# Side-chain swaps in a nanobody against a PTS transporter subunit

The target is the PTS lactose/cellobiose transporter subunit IIA from Erysipelotrichales.

Target sequence: MKEYNASDLNKLAMEIILYAGDCRNLVNDAFKASGDGKNFEEIKELFNQARLKITKAHKLQTDVIQSTILNEKQEMTMLFIHAQDTLMTINSELFISENVLQLYYKSGLHLNLKLDQ

Starting nanobody, numbered sequentially: QVQLQESGGGLVQPGGSLRLSCAASGFTSRRSVDSWVRQAPGEGREWVSSIMGASGMRYYADSVKGRFTIARDNVKNTLYLLMDSLKSDDTAVYYCARLDYASPKVRRSWGQGTQVTVSS

Co-folded model of the target and the binder:
């Protein structure tokens, strides 16, 4: 079981923030692509890429959770705690955004947009 | 400071199911993680599953993924582990644990454990 000192936790926190941020950027790209008239398969691919990024962040968080439960001397840093909050926020953005765009395409609303006009 | 008590263990045949419960005294914070950890005879403790206090995000060890489900009832302040498709390798004492990290100094609470035995 890997142990994490404060420097390790702060490095991991930055990695979590970066992977989660990559996910958020890909979600933003999906919204932009939908507004540019891209088809749903192109949108779905962007969400697949976003999921790959956020999965890496969840893995890093899980590694620290396991160590913290099992190692009585393991502590946290404020930066790592904030990174966890960031990850959860972006995870919710991914979930909601994918459902919104699925509804947008399933409803046929994308066919009535001003881009076709 | 938080007291945790497991129940629901027992003897079950391979392929069977059990539901473990962990009653908690005290409230859940947004900065907490509730977990199941197991220990087989003569082995170290193995993390099984966790659920995040605020988001409800669930995590599983590869050895139990697809077979076990962690859940939490915030009204009853009770953590559950639904175990399906049990194997002999799942035989262990199962502990619930709560991490509270509202500050960098982590607080850990452990239950006393409940025995799960899977035998043919």
């Amino acid at each position: 079981m890997k142990e994490y000192n404060a420097s390790d936790l702060n490095k991991l926190a930055m990695e979590i923030i970066l992977y989660a941020g990559d996910c958020r950027n890909l979600v933003n790209d999906a919204f932009k692509a939908s507004g540019d008239g891209k088809n749903f398969e192109e949108i779905k691919e962007l969400f697949n890429q976003a999921r790959l990024k956020i999965t890496k962040a969840h893995k890093l968080q899980t590694d620290v959770i396991q160590s913290t439960i099992l190692n009585e001397k393991q502590e946290m840093t404020m930066l790592f705690i904030h990174a966890q909050d960031t990850l959860m926020t972006i995870n919710s953005e991914l979930f909601i955004s994918e459902n919104v765009l699925q509804l947008y395409y399933k409803s046929g609303l994308h066919l009535n947009l001003k881009l076709d006009q | 400071q938080v007291q945790l008590q497991e129940s629901g263990g027992g003897l079950v045949q391979p392929g069977g199911s059990l539901r473990l419960s962990c009653a908690a005294s005290g409230f859940t914070s947004r900065r907490s993680v509730d977990s199941w950890v197991r220990q087989a005879p003569g082995e170290g403790r193995e993390w099984v599953s966790s659920i995040m206090g605020a988001s409800g995000m669930r995590y599983y060890a590869d050895s139990v993924k697809g077979r076990f489900t962690i859940a939490r009832d915030n009204v009853k302040n009770t953590l559950y582990l639904l175990m399906d498709s049990l194997k002999s390798d799942d035989t262990a004492v199962y502990y619930c644990a709560r991490l509270d990290y509202a500050s960098p100094k982590v607080r850990r609470s452990w239950g006393q454990g409940t025995q799960v035995t899977v035998s043919s």

All structures and outcomes here come from computation, not from measurement.

## Round 1: M52L and Y101F

Together, M52L in CDR2 and Y101F in CDR3 are expected to reduce affinity relative to the start. Leu52 still meets the target's Met88. Phe101, lacking the hydroxyl, loses the hydrogen bond to target Gln84 and shifts from Ile81 toward Thr68 and Met76. That bond may position the ring, though either swap could be responsible.

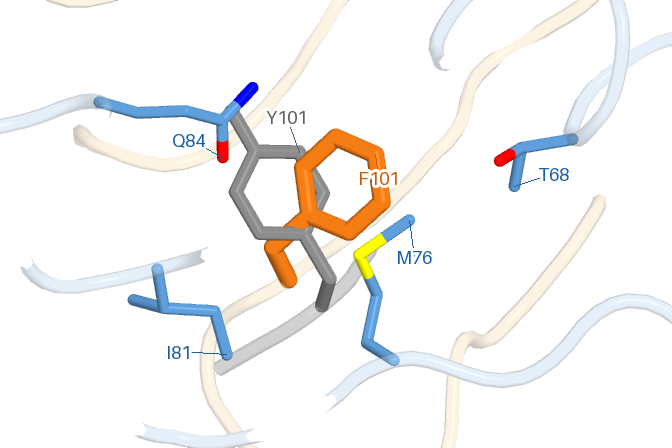
Y101F, with the old side chain gray, the new one orange, and target Thr68, Met76, Ile81 and Gln84 blue. Only one of the repeated predictions is pictured each time, with dashes for its possible hydrogen bonds; the discussion ignores those that don't recur across predictions.

## Round 2: M52Y and P104T

With M52Y and the CDR3 swap P104T, computed binding hardly moves, so the start remains the current lead. Tyr52 keeps target Met88, reaches Ile65 and hydrogen-bonds to Gln61. Thr104 retains proline's backbone bond to target Met76 and extends its packing from Met78 to Met76 and Thr77. The added contacts bring no evident benefit.

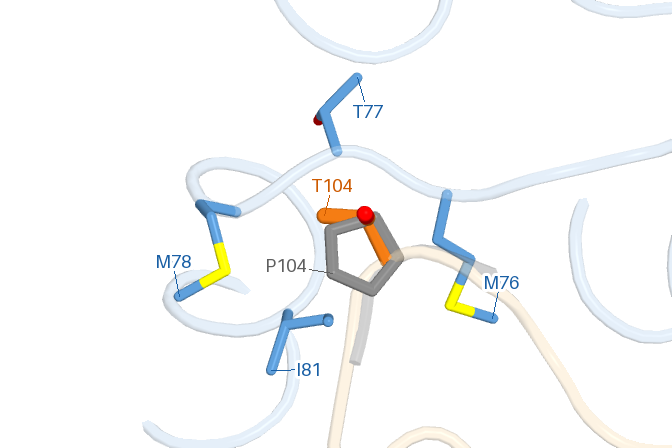
P104T beside target Met76, Thr77, Met78 and Ile81.

## Round 3: Y59K and R108N

Pairing Y59K in CDR2 with R108N in CDR3 underperforms badly in silico. Lys59 still makes hydrogen bonds but gives up the ring's contact with target His58. Arg108 bonds to the target backbone at Thr68, Asn71, Glu72 and Gln74, whereas the shorter Asn108 bonds only at Ile69. Losing that network probably hurts, although binder Met52 and Ser55 also leave target Met88.

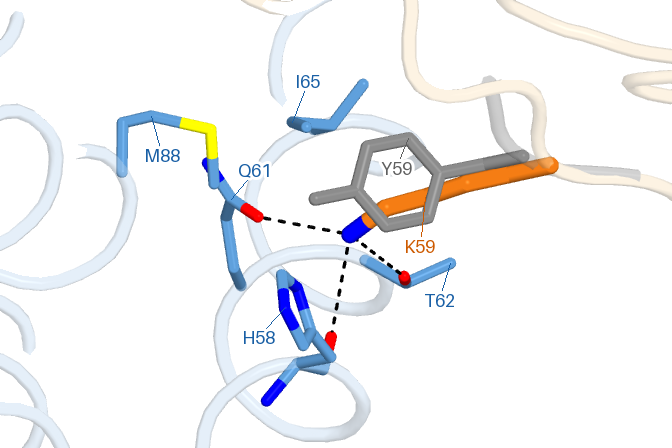
Y59K among target His58, Gln61, Thr62, Ile65 and Met88.

## Round 4: R31L

Computed binding goes down sharply with R31L in CDR1. Arg31 lies against target Ile81 and forms a salt bridge with Asp85, a helical turn away. Leucine merely grazes Asp85, suggesting that this spot needs arginine's reach and positive charge.

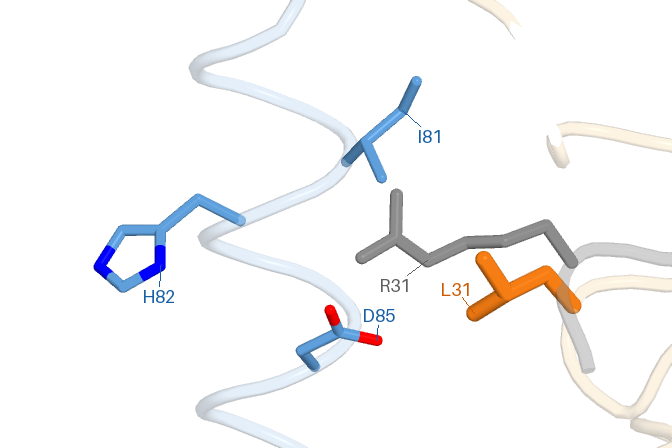
R31L near target Ile81, His82 and Asp85.

## Round 5: R107T

The CDR3 swap R107T leaves predicted affinity about the same and is not kept. Neither side chain makes a lasting contact with the target, which probably explains the indifference.

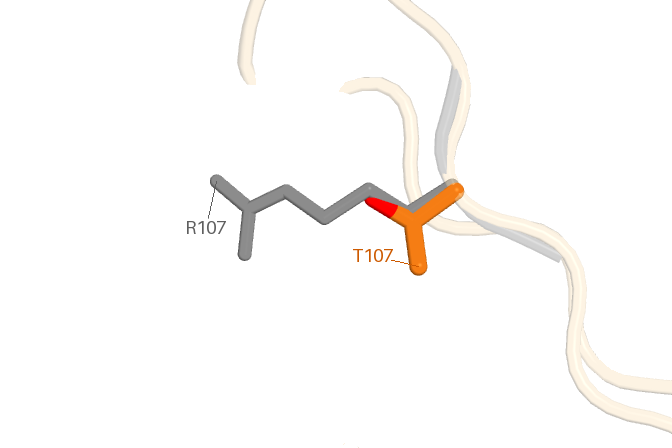
R107T, with no target residue close enough to draw.

## Round 6: Y101I and P104T

Y101I with P104T performs about as well as the current lead in silico and is set aside. Ile101 touches target Met76 and Ile81 but loses Gln84, while Thr104 again lies along the target's Met76–Met78 loop. Binder Val106 loses its backbone bond to target Glu75. Gains and losses may cancel.

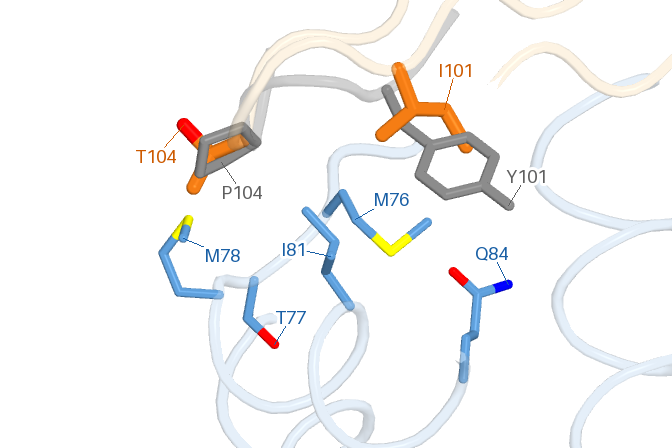
P104T and Y101I with target Met76, Thr77, Met78, Ile81 and Gln84.

## Round 7: Y59V

On its own, Y59V is expected to reduce affinity. Tyr59 rests on target His58 and hydrogen-bonds to it and Gln61, whereas the small, nonpolar valine reaches only Thr62. Binder Met57 also loses target Met88 and Asn91, so the tyrosine may help seat its neighbour.

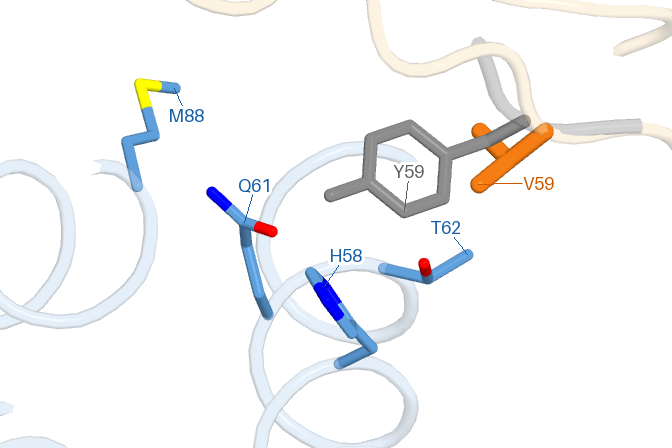
Y59V with target His58, Gln61, Thr62 and Met88.

## Round 8: M52F

M52F outperforms the start in silico and becomes the current lead. Where methionine met only target Met88, phenylalanine adds Gln61 and Ile65, apparently bridging two helical stretches with a broad, nonpolar face. Tyrosine reached the same residues in round 2 without a gain. Its hydroxyl may be costly to bury, though P104T clouds that comparison.

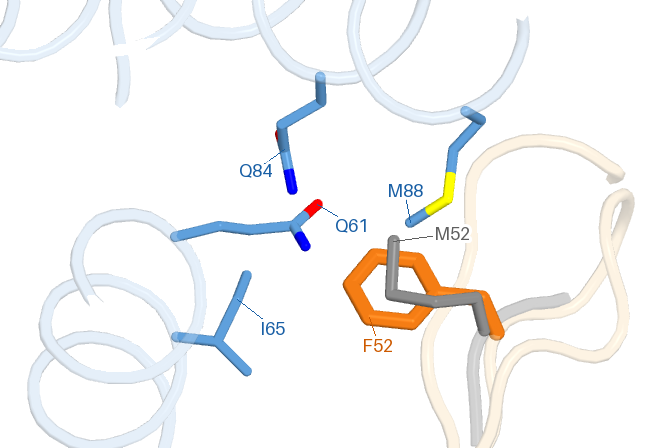
M52F among target Gln61, Ile65, Gln84 and Met88.

## Round 9: M57T and S103L

When M57T in CDR2 joins S103L in CDR3, computed binding goes down. Thr57 keeps target Met88 but falls short of Asn91, while binder position 103 only brushes target Ile81 either way. Methionine's lost reach is a plausible cause, but the swaps are not separated.

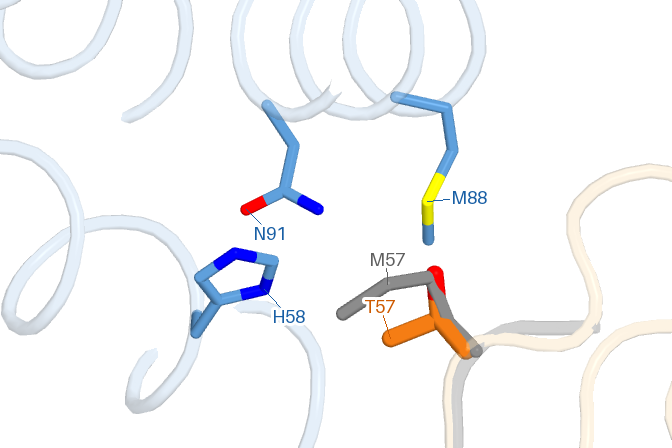
M57T near target His58, Met88 and Asn91.

## Round 10: R31H

R31H is expected to reduce affinity greatly. Histidine still touches target Ile81 and hydrogen-bonds to Asp85, but the salt bridge is gone, and binder Tyr101 slips off target Ile81. Since histidine is mostly neutral, this result and R31L both point to the importance of charge.

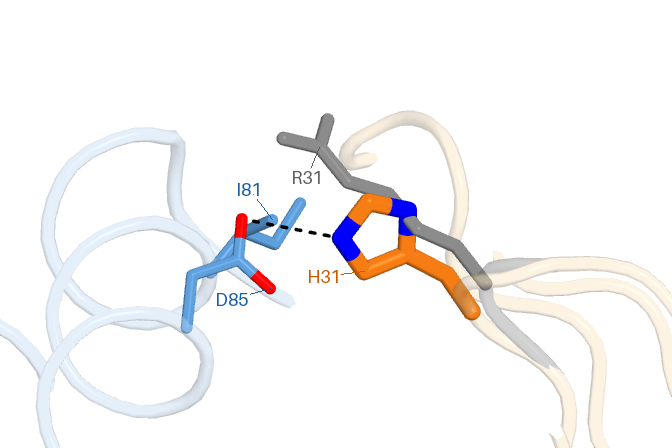
R31H beside target Ile81 and Asp85.

## Round 11: G53V and P104T

Computed binding goes up with G53V in CDR2 plus P104T, and both join Phe52 in the current lead. Binder position 53 has no stable target contact before or after, while Thr104 adds packing against target Met76. Binder Ser35, Trp47 and Phe52 gain target Ile69, Ile65 and Gln84 respectively, as some contacts with Gln61 lapse. Earlier pairs containing P104T were neutral, so Val53 may help by stiffening CDR2, but neither swap is tested alone.

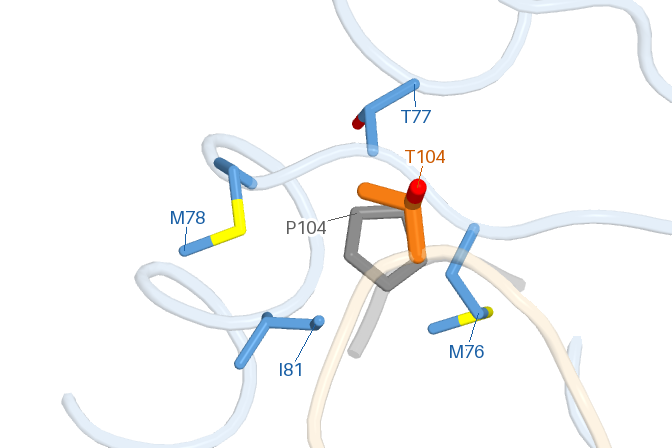
P104T alongside target Met76, Thr77, Met78 and Ile81.

## Round 12: R108H

The single swap R108H underperforms the current lead by a wide margin in silico. Histidine stays against target Glu72 and bonds to the Thr68 backbone, but loses the bonds to Asn71, Glu72 and Gln74. Arginine's long, multi-donor side chain seems suited to the carbonyls exposed where the target's helix ends.

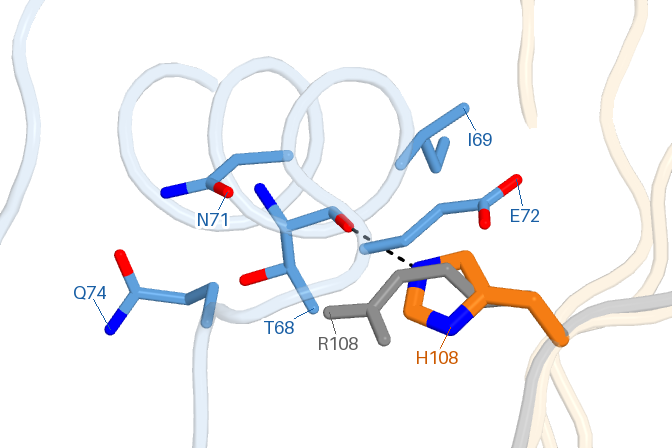
R108H with target Thr68, Ile69, Asn71, Glu72 and Gln74.

## Round 13: S103G and T104S

Predicted affinity holds roughly steady with S103G and T104S, and the pair is not adopted. Gly103 only skims the target, as serine did. Ser104 loses threonine's packing along target Met76–Met78 but retains the backbone bond to Met76, which suggests that the packing is dispensable here.

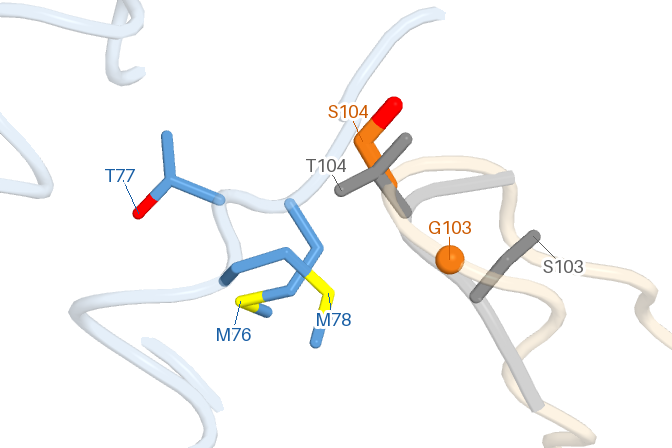
T104S and S103G by target Met76, Thr77 and Met78.

## Round 14: R108N

R108N alone sends computed binding steeply down. Of arginine's bonds to the target backbone, asparagine keeps only the one to Thr68, and it also loses contact with Glu72. Polarity without length appears insufficient, and this swap could account for much of round 3.

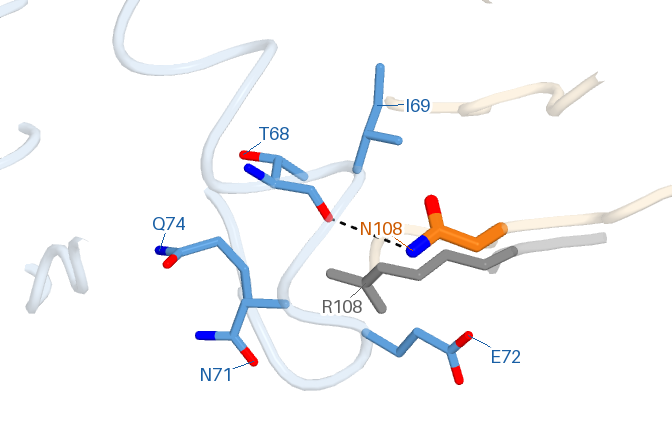
R108N near target Thr68, Ile69, Asn71, Glu72 and Gln74.

## Round 15: L99A and S103G

The CDR3 swaps L99A and S103G are expected to enhance affinity, and both enter the current lead. Ala99 largely gives up leucine's packing against target Thr68 and Ile69, and Gly103 remains peripheral, so their own contacts do not explain the gain. Binder Lys105, however, forms a new salt bridge with target Glu75. The smaller residues may let CDR3 settle differently.

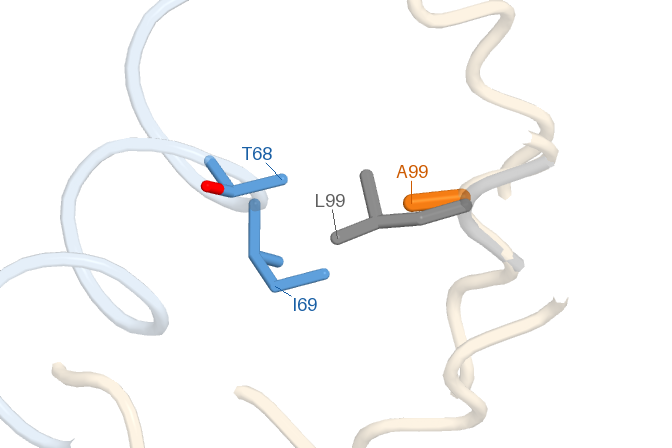
L99A beside target Thr68 and Ile69.

## Round 16: T104N and R108I

In silico, T104N with R108I underperforms severely. Asn104 preserves the backbone bond to target Met76, though not threonine's packing. Ile108 touches target Ile69 and Glu72, but its side chain cannot donate hydrogen bonds. Given the other replacements of Arg108, that loss is the likelier cause.

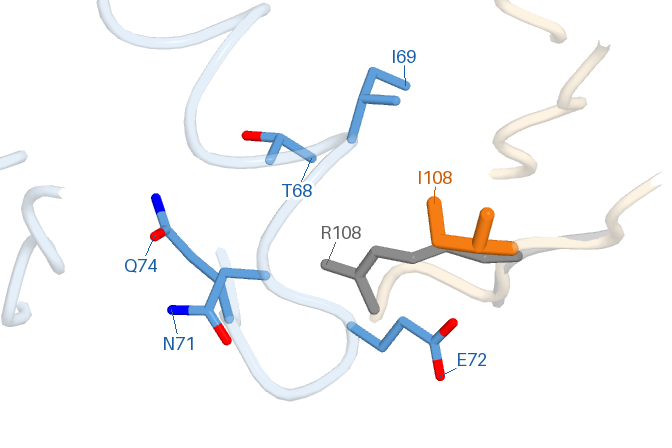
R108I among target Thr68, Ile69, Asn71, Glu72 and Gln74.

## Round 17: S55D and Y101L

Computed binding drops a long way with S55D in CDR2 and Y101L. Asp55 touches target Met88 as serine did, but puts a charge against a nonpolar side chain. Leu101 keeps target Met76 while losing Ile81 and the Gln84 bond, and the salt bridge from binder Lys105 disappears. Isoleucine at 101 was tolerated in round 6, so the lost hydrogen bond is unlikely to be the whole story.

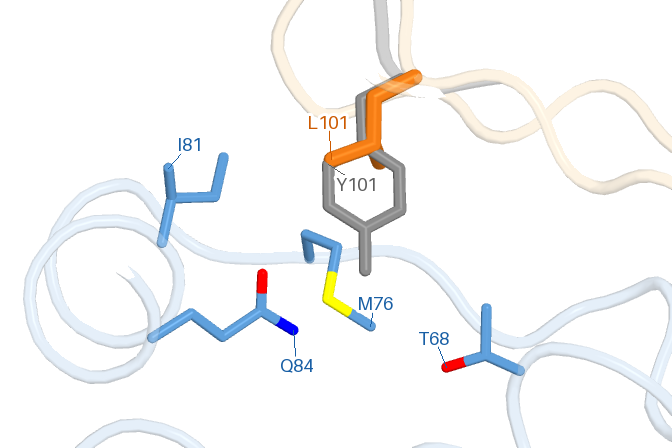
Y101L with target Thr68, Met76, Ile81 and Gln84.

## Round 18: F52L and K105V

Combining F52L with K105V in CDR3 is expected to reduce affinity, so the current lead stands. Leu52 retains target Gln84 and Met88 but no longer spans to Gln61 and Ile65. Val105 forfeits the salt bridge to target Glu75, and binder Tyr101 loses its bond to target Gln84. Either swap may contribute.

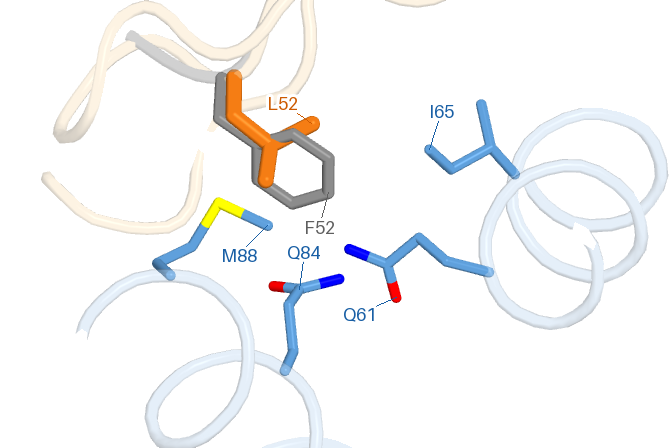
F52L among target Gln61, Ile65, Gln84 and Met88.

## The final design and what this target wants

The best design carries M52F, G53V, L99A, S103G and P104T. It far outperforms the start in silico, with a confidently predicted interface.

Final sequence: QVQLQESGGGLVQPGGSLRLSCAASGFTSRRSVDSWVRQAPGEGREWVSSIFVASGMRYYADSVKGRFTIARDNVKNTLYLLMDSLKSDDTAVYYCARADYAGTKVRRSWGQGTQVTVSS

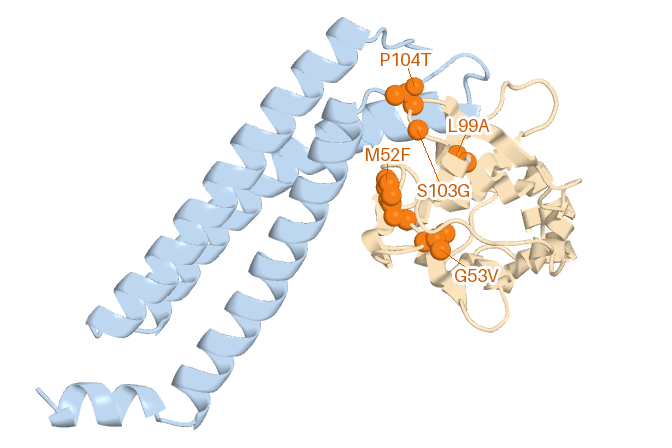
The final complex, with the target pale blue, the binder pale orange and side chains changed from the start as orange spheres.

Above all, the predictions favor keeping two binder arginines: Arg31 for the salt bridge to target Asp85, and Arg108 for the target backbone between Thr68 and Gln74. Every design that replaces either, even with a polar residue, is predicted to bind far more weakly.

Against the target's helices, they favor aromatic binder residues: Phe52 spanning target Ile65 and Met88, Tyr59 on target His58, and, less certainly, Tyr101 at target Ile81 and Gln84. The binder's framework residues Val37, Arg45, Trp47 and Trp110 cover the target's Thr62–Leu70 stretch but are never varied.

Evidence from paired swaps is softer. It favors Val53 with Thr104, small residues at 99 and 103, a long Met57 and a positive Lys105, and it cautions against leucine at 52 or aspartate at 55. Extra contact alone is a poor guide, since the modelled interface can gain packing without improving and improve while shedding it.